Replacements in a minibinder against a DUF5680 protein

The target, a DUF5680 domain-containing protein from a Chloroflexota bacterium: MMQLPIPEIELSRFLVEAKNATYASGTDQYSVPAALPASHQLEYQQGDLSYKDIYFGGLAFIGVETVYFSGKPIWGMSYYGTVLPGSGETQLAGMPPFLKAALRELPREAPYRGPESFQQGDYRYANEIHGQFSQFHGTEIIYHKEQAIYQLHYSGGVIR

The starting minibinder, 82 residues long: MEFELLDVDIFSKIKYVNFVFRDKKTGKVYAFDFEINKDGEVKVYLYDVLEGEEIPITEEFKEAYEDFYEIYKKIIEKELLN

A model of the two together, with the target as the first chain:
């Protein structure tokens, strides 16, 4: 039975660090030339651990995050997110900074997306998390004045 | 650019101030997000709203940036006094 080459708590700490660095650190510090046409790629490295995120799109987007240990993929998460029909310009304009704020609160025990709940003003973030670090999935939704304006599905786990 | 301010999002215990505006020439909608990190540094992000993308703050946005930054500073000063 193949296990992670490092403790789960260490991988979890690294994921929190990597995701905060890629969301919180400013404009393009962790952007790199993308491996696929018309995509965007972010990378973060600490020691033998490397994090890569490659995605396509804007208002609707699809991508994958992968963690490598000494050059070998050990963990990953795929995602598809989209703004929802009926959202107005100002609702959409407020979503990116709100989502960024919510994702900064990602829980160490489930460092996939944001917390189970987070709210600022008229925006509310909800994340339904299923499974465990080795195999998980979930759905995050953003509401504005209780109207759903954004949704993302994700799934992932250990790569062996 | 000549712009029309569409919206400002302000919250108690401010995490960010977001200015939503329209370029009157092209009709495109943008948002400037001003935040203070834990080190007290102001971070600024610019979004092309209907493309769903963060974009660089180029010269054409300079006047809007400076105008909104002055308003942002007054908002933050008022919040700290409360």

The site centres on a helical stretch of the target from Glu89 to Arg104, with Ala93, Pro96 and Pro97 in the middle. Around it lie a strand bearing Gln120 and loops containing Gly26 and Leu59. The binder meets it mostly with its own strands. Every structure and effect here is computed by a predictive model, not measured.

Q: Binder Glu35, on strand 3, forms a salt bridge with target Arg104. How does the E35V variant stack up against the starting design on predicted binding?

A: Roughly level, so it is not kept. Val35 packs against Arg104, while binder Tyr47 reaches target Pro97 and binder Glu54 pairs with target Lys100. These contacts may offset the lost bridge.

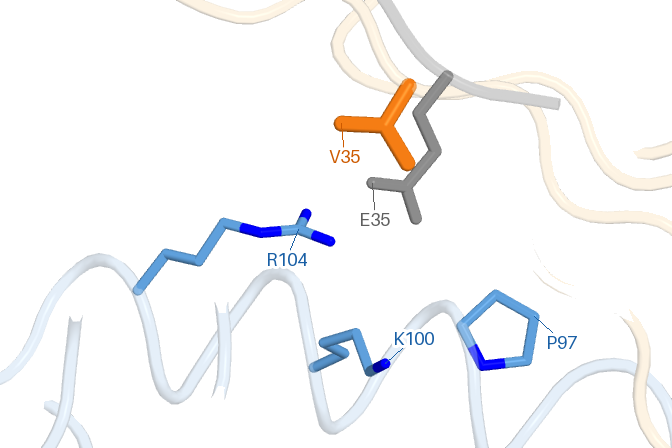
E35V near target Pro97, Lys100 and Arg104, with the old side chain gray, the new one orange and target residues blue. In every panel, a dashed line is a polar contact in that particular model; a bond that most other predictions lack is treated as absent in the text.

Q: Binder Val49, in a loop, rests on target Leu92 and Ala93. Would V49I help or hurt the modelled interaction?

A: Hurt, and Val49 stays. The model cannot place the variant confidently. Isoleucine adds only one carbon, so the fit here may be tight.

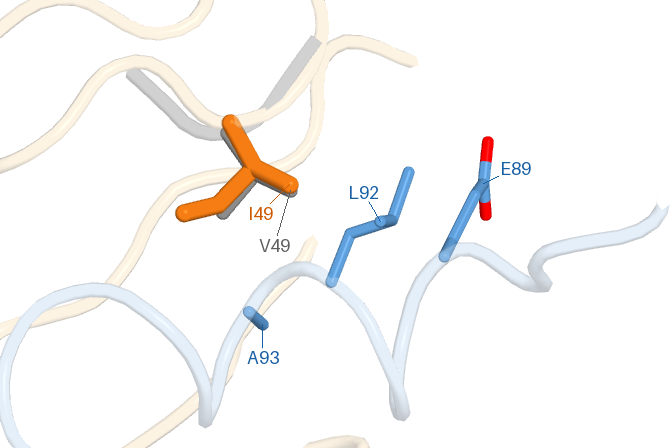
V49I near target Glu89, Leu92 and Ala93.

Q: Binder Tyr16, on strand 2, packs against target Pro97 and Phe98, Glu35 pairs with target Arg104, and loop residue Leu50 grazes target Leu59, Glu89 and Leu92. Should Y16F, E35D and L50V go forward together?

A: No; they are predicted to undermine binding. No reliable pose emerges, and the loss of a hydroxyl cannot be separated from the shortening of the other side chains.

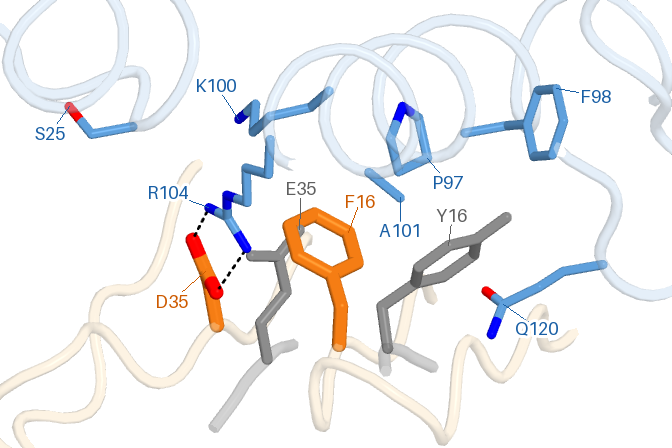
Y16F and E35D near target Pro97, Phe98, Arg104 and Gln120.

Q: Binder Lys15, on strand 2, just brushes target Gln120. Is K15R expected to raise affinity?

A: No, predicted affinity is about unchanged, and Lys15 stays. Arg15 makes no lasting contact, although binder Tyr16 gains a hydrogen bond to the target's Pro97 backbone. The position seems peripheral.

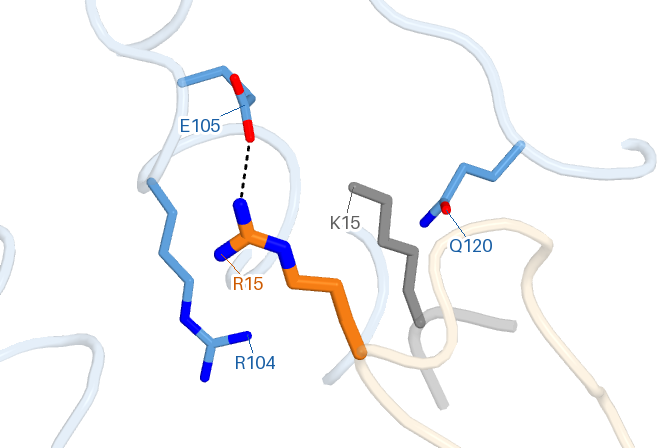
K15R near target Arg104, Glu105 and Gln120.

Q: Binder Glu35 still pairs with target Arg104. How does E35D alone compare with the best design so far?

A: About even in predicted binding, so it is left out. The shorter acid keeps the salt bridge, and binder Tyr45 picks up target Lys100. The earlier triple variant's loss therefore probably involves Y16F or L50V.

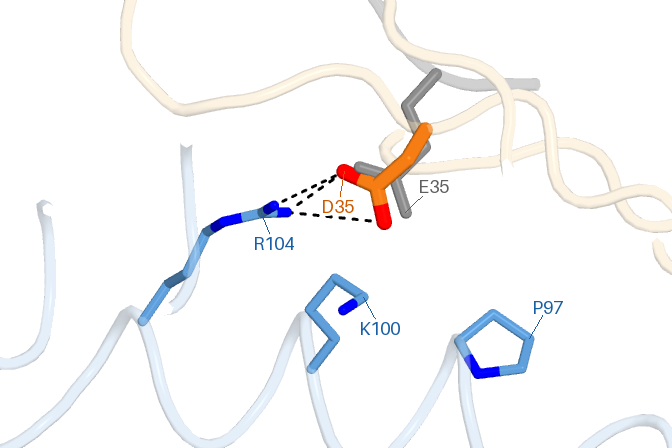
E35D near target Pro97, Lys100 and Arg104.

Q: Binder Gly52, at strand 5, lightly touches target Gly58 and Leu59. Would G52M help or hurt?

A: Neither, really, in the model, and Gly52 stays. Met52 packs against target Leu59 and Pro96, and the pose shifts. Binder Phe11 and Ile14 reach target Pro97 and Ala101, respectively, but binder Asn18 loses its hydrogen bond to the Ala93 backbone and Tyr47 leaves Pro96. Gains and losses seem to cancel.

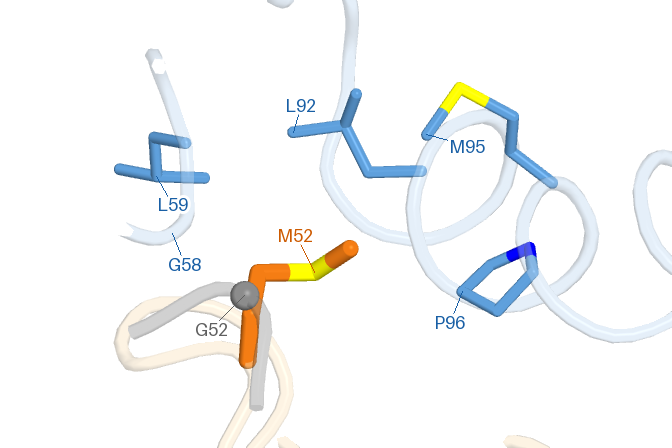
G52M near target Gly58, Leu59 and Pro96.

Q: Binder Phe11, on strand 1, lies against target Gln120, while Glu51 and Gly52 skim target Gly58 and Leu59. Should F11L, E51P and G52F be adopted?

A: No; computed binding weakens, and the pose becomes uncertain. Losing an aromatic ring, stiffening a loop with proline or adding bulk at position 52 could each contribute.

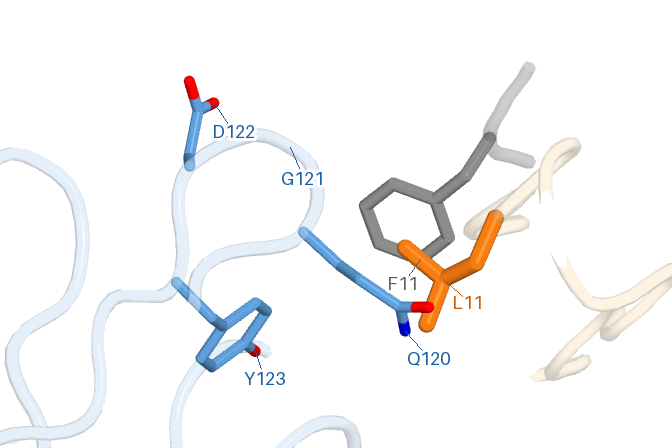
F11L, laid onto the earlier pose, near target Gln120 and Tyr123.

Q: Binder Ile14, in a loop, has no steady contact with the target. Is I14S a gain-of-affinity replacement?

A: Yes, predicted affinity improves, and this becomes the best design so far. Ser14 hydrogen-bonds to target Gln120 through both backbone and side chain. A small polar residue probably suits the glutamine's amide better than a branched hydrocarbon does.

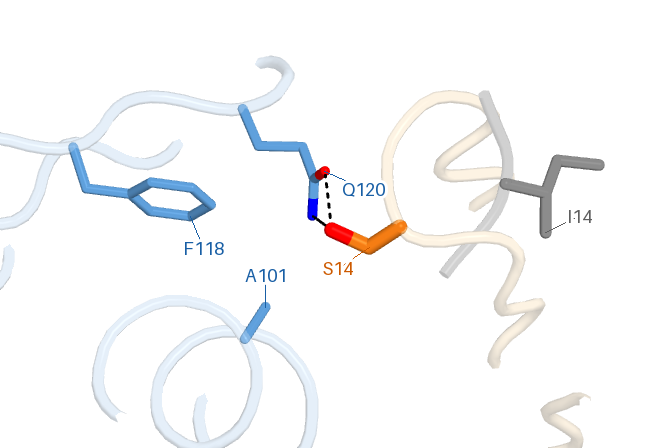
I14S near target Ala101, Phe118 and Gln120, with the two designs superimposed.

Q: Binder Tyr45, on strand 4, now packs against target Ser25 and Gly26 and hydrogen-bonds to the Ser25 backbone. How does Y45T compare with the best design so far?

A: Far behind in predicted binding, so Tyr45 stays. The model finds no convincing placement. Threonine has a hydroxyl too, but probably lacks the reach and flat surface to meet this target loop.

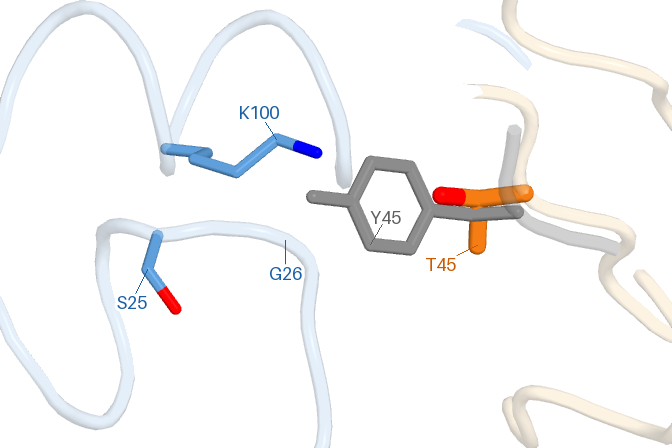
Y45T near target Ser25, Gly26 and Lys100.

Q: Binder Glu35 retains its salt bridge to target Arg104. Would E35R help or hurt?

A: It hurts predicted binding badly and is dropped. The pose is unreliable. Since valine and aspartate are tolerated, the likely problem is a long, positive side chain facing Arg104, more than the missing bridge.

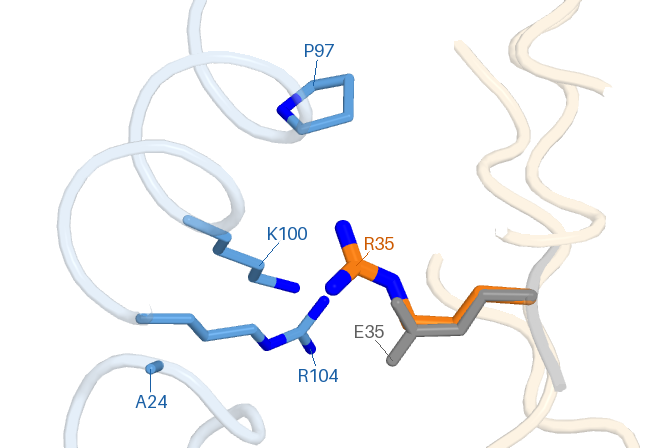
E35R, laid onto the earlier pose, near target Lys100 and Arg104.

Q: Binder loop residue Ser12 makes no steady contact. Tyr16 packs on target Pro97 and hydrogen-bonds to Gln120 and the Phe98 backbone; Tyr47, on strand 4, packs on target Pro96 and hydrogen-bonds to Lys100. Should S12E, Y16V and Y47M go forward?

A: Yes; they boost predicted binding greatly, and all join the best design so far. Glu12 grazes Gln120, Val16 grazes Pro97, and Met47 keeps the Pro96 contact. Binder Phe11 gains target Gly94 and Pro97, and binder Lys13 hydrogen-bonds to the target's Gln119 backbone. Smaller side chains may let the binder settle closer, but no single replacement can be credited.

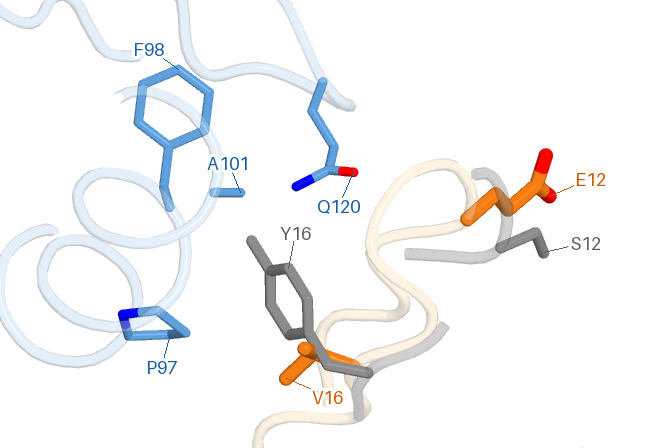
Y16V and S12E near target Pro97, Phe98 and Gln120.

Q: Binder Leu6, on strand 1, brushes target Glu89 and Thr90. Phe11 nestles among target Gly94, Pro97, Phe98, Gln120 and Tyr123, and Asn18, on strand 2, hydrogen-bonds to the Ala93 backbone. Do L6K, F11V and N18F raise affinity?

A: No, predicted affinity falls sharply, and none is kept. Lys6 makes no steady contact, Val11 misses Gly94 and Tyr123, and Phe18 packs on Ala93 and Gly94 without the hydrogen bond. Binder Val16 sits more firmly on Pro97, but Lys13 and Ser14 lose hydrogen bonds to the target strand and Leu50 leaves Glu89. Several anchors appear to loosen at once, so blame cannot be assigned.

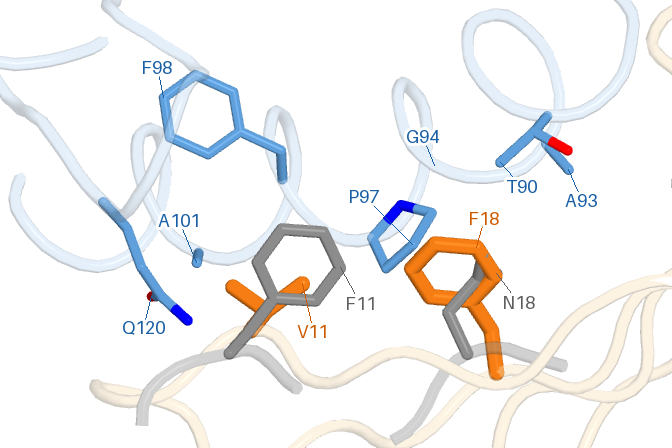
F11V and N18F near target Ala93, Gly94, Pro97, Phe98 and Gln120.

Q: Binder Val20, on strand 2, packs against target Ala93, while Glu12 skims target Gln120 and Glu51 skims target Gly58 and Leu59. How does a variant with E12R, V20D and E51Q compare?

A: It trails far behind in predicted binding and is discarded. No trustworthy pose results. Burying an acid against Ala93 is a plausible cause, though V20D is not tested alone.

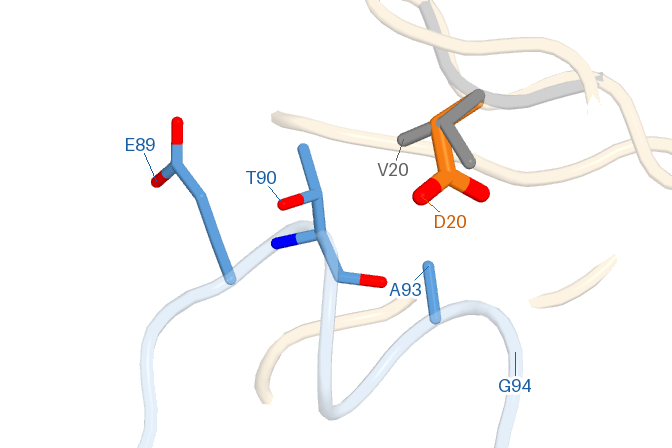
V20D, laid onto the earlier pose, near target Glu89, Thr90 and Ala93.

Q: Binder Leu50 now packs against target Glu89. Would L50E help or hurt?

A: Hurt, by a large predicted margin, so Leu50 stays. Glu50 brings its negative charge close to Glu89, and binder Val49 loses target Leu92. Repulsion probably pushes this loop away.

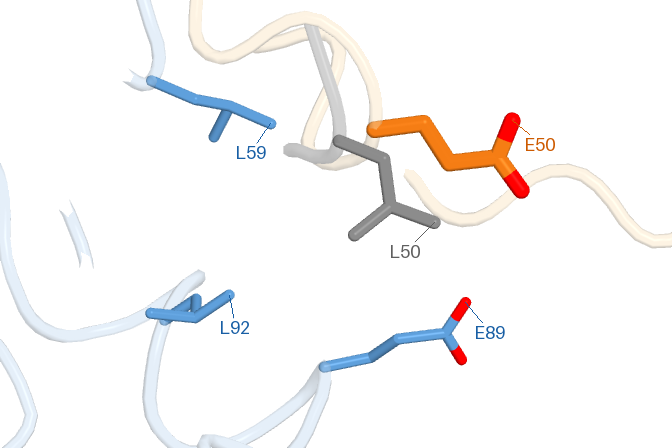
L50E near target Leu59, Glu89 and Leu92.

Q: Binder Asp9, on strand 1, lightly touches target Gly94 and Tyr123. Should D9N be carried forward?

A: Yes; it strengthens predicted binding and joins the best design so far. Asn9 makes the same light contacts. Binder Leu6 replaces Asp7 against target Thr90, and Phe11 loses Gly94. A neutral amide may cost less to shield from water, but the contacts do not clearly explain the gain.

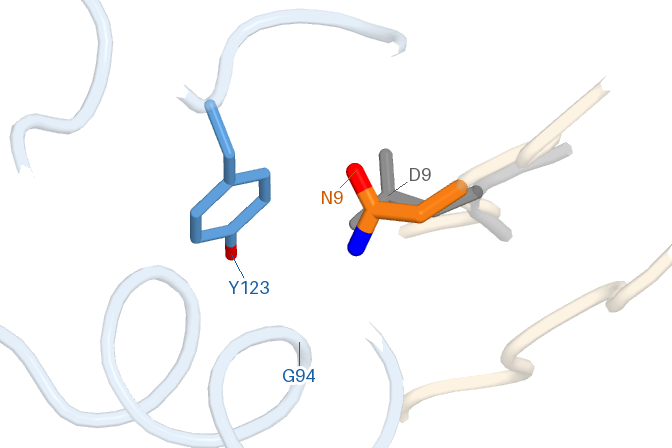
D9N near target Gly94 and Tyr123.

Q: Binder Asp33, on strand 3, lies against target Pro97. Is D33Y a gain-of-affinity replacement?

A: No, it greatly reduces predicted affinity and is not kept. Tyr33 packs on Ala93 and Pro97 and hydrogen-bonds to the Ala93 backbone. Binder Ser14 gains a hydrogen bond to the Pro97 backbone, and Asp7 displaces Leu6 at Thr90. Binder Phe11 regains Gly94 but leaves Phe98 and Gln120, suggesting that the added ring unseats it.

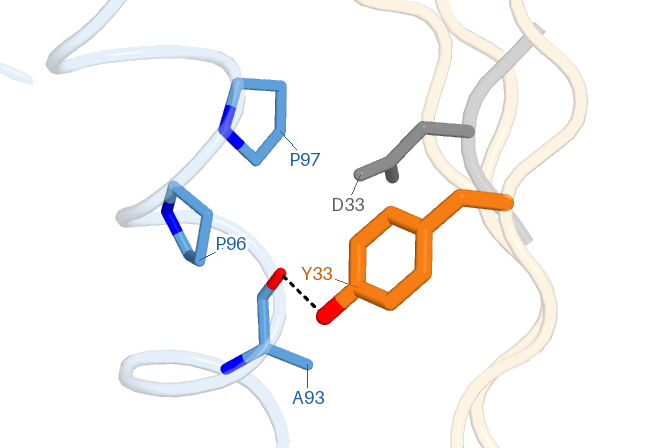
D33Y near target Ala93, Pro96 and Pro97.

The best design overall carries D9N, S12E, I14S, Y16V and Y47M. It is predicted to bind far better than the start, with a confidently modelled interface.

Its sequence: MEFELLDVNIFEKSKVVNFVFRDKKTGKVYAFDFEINKDGEVKVYLMDVLEGEEIPITEEFKEAYEDFYEIYKKIIEKELLN

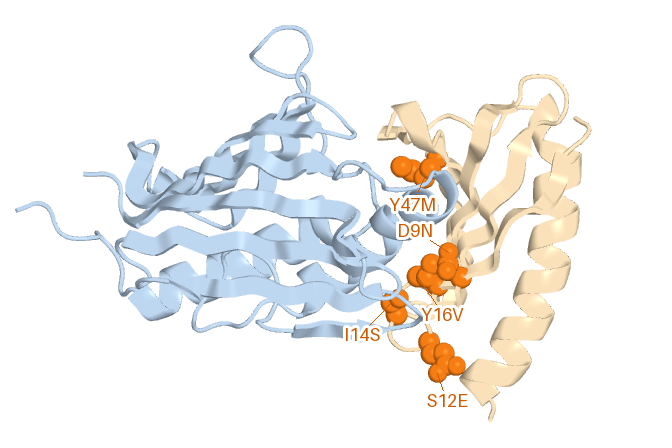
The final complex, with the target pale blue, the binder pale orange and side chains that differ from the start as orange spheres.

The predictions favor nonpolar cover along the target's helical stretch: binder Phe11 against Pro97, Phe98 and Tyr123, Met47 on Pro96, compact valines at 20 and 49 beside Ala93, and Leu50 against Glu89. They also favor well-placed polar groups, with binder Lys13 and Ser14 at target Gln119 and Gln120, Asn18 at the Ala93 backbone, Arg22 opposite Glu89, and Tyr45 reaching the Gly26 loop. Asparagine is preferred to aspartate at binder position 9, and position 35 accepts an acid or valine. The support for Phe11, Asn18, Val20 and Met47 comes only from contacts and combined replacements, and that for Lys13 and Arg22 from contacts alone.

The predictions disfavor like charges facing target Arg104 or Glu89, a short side chain at binder position 45, and extra bulk at 33 or 49, even when that bulk makes new contacts of its own.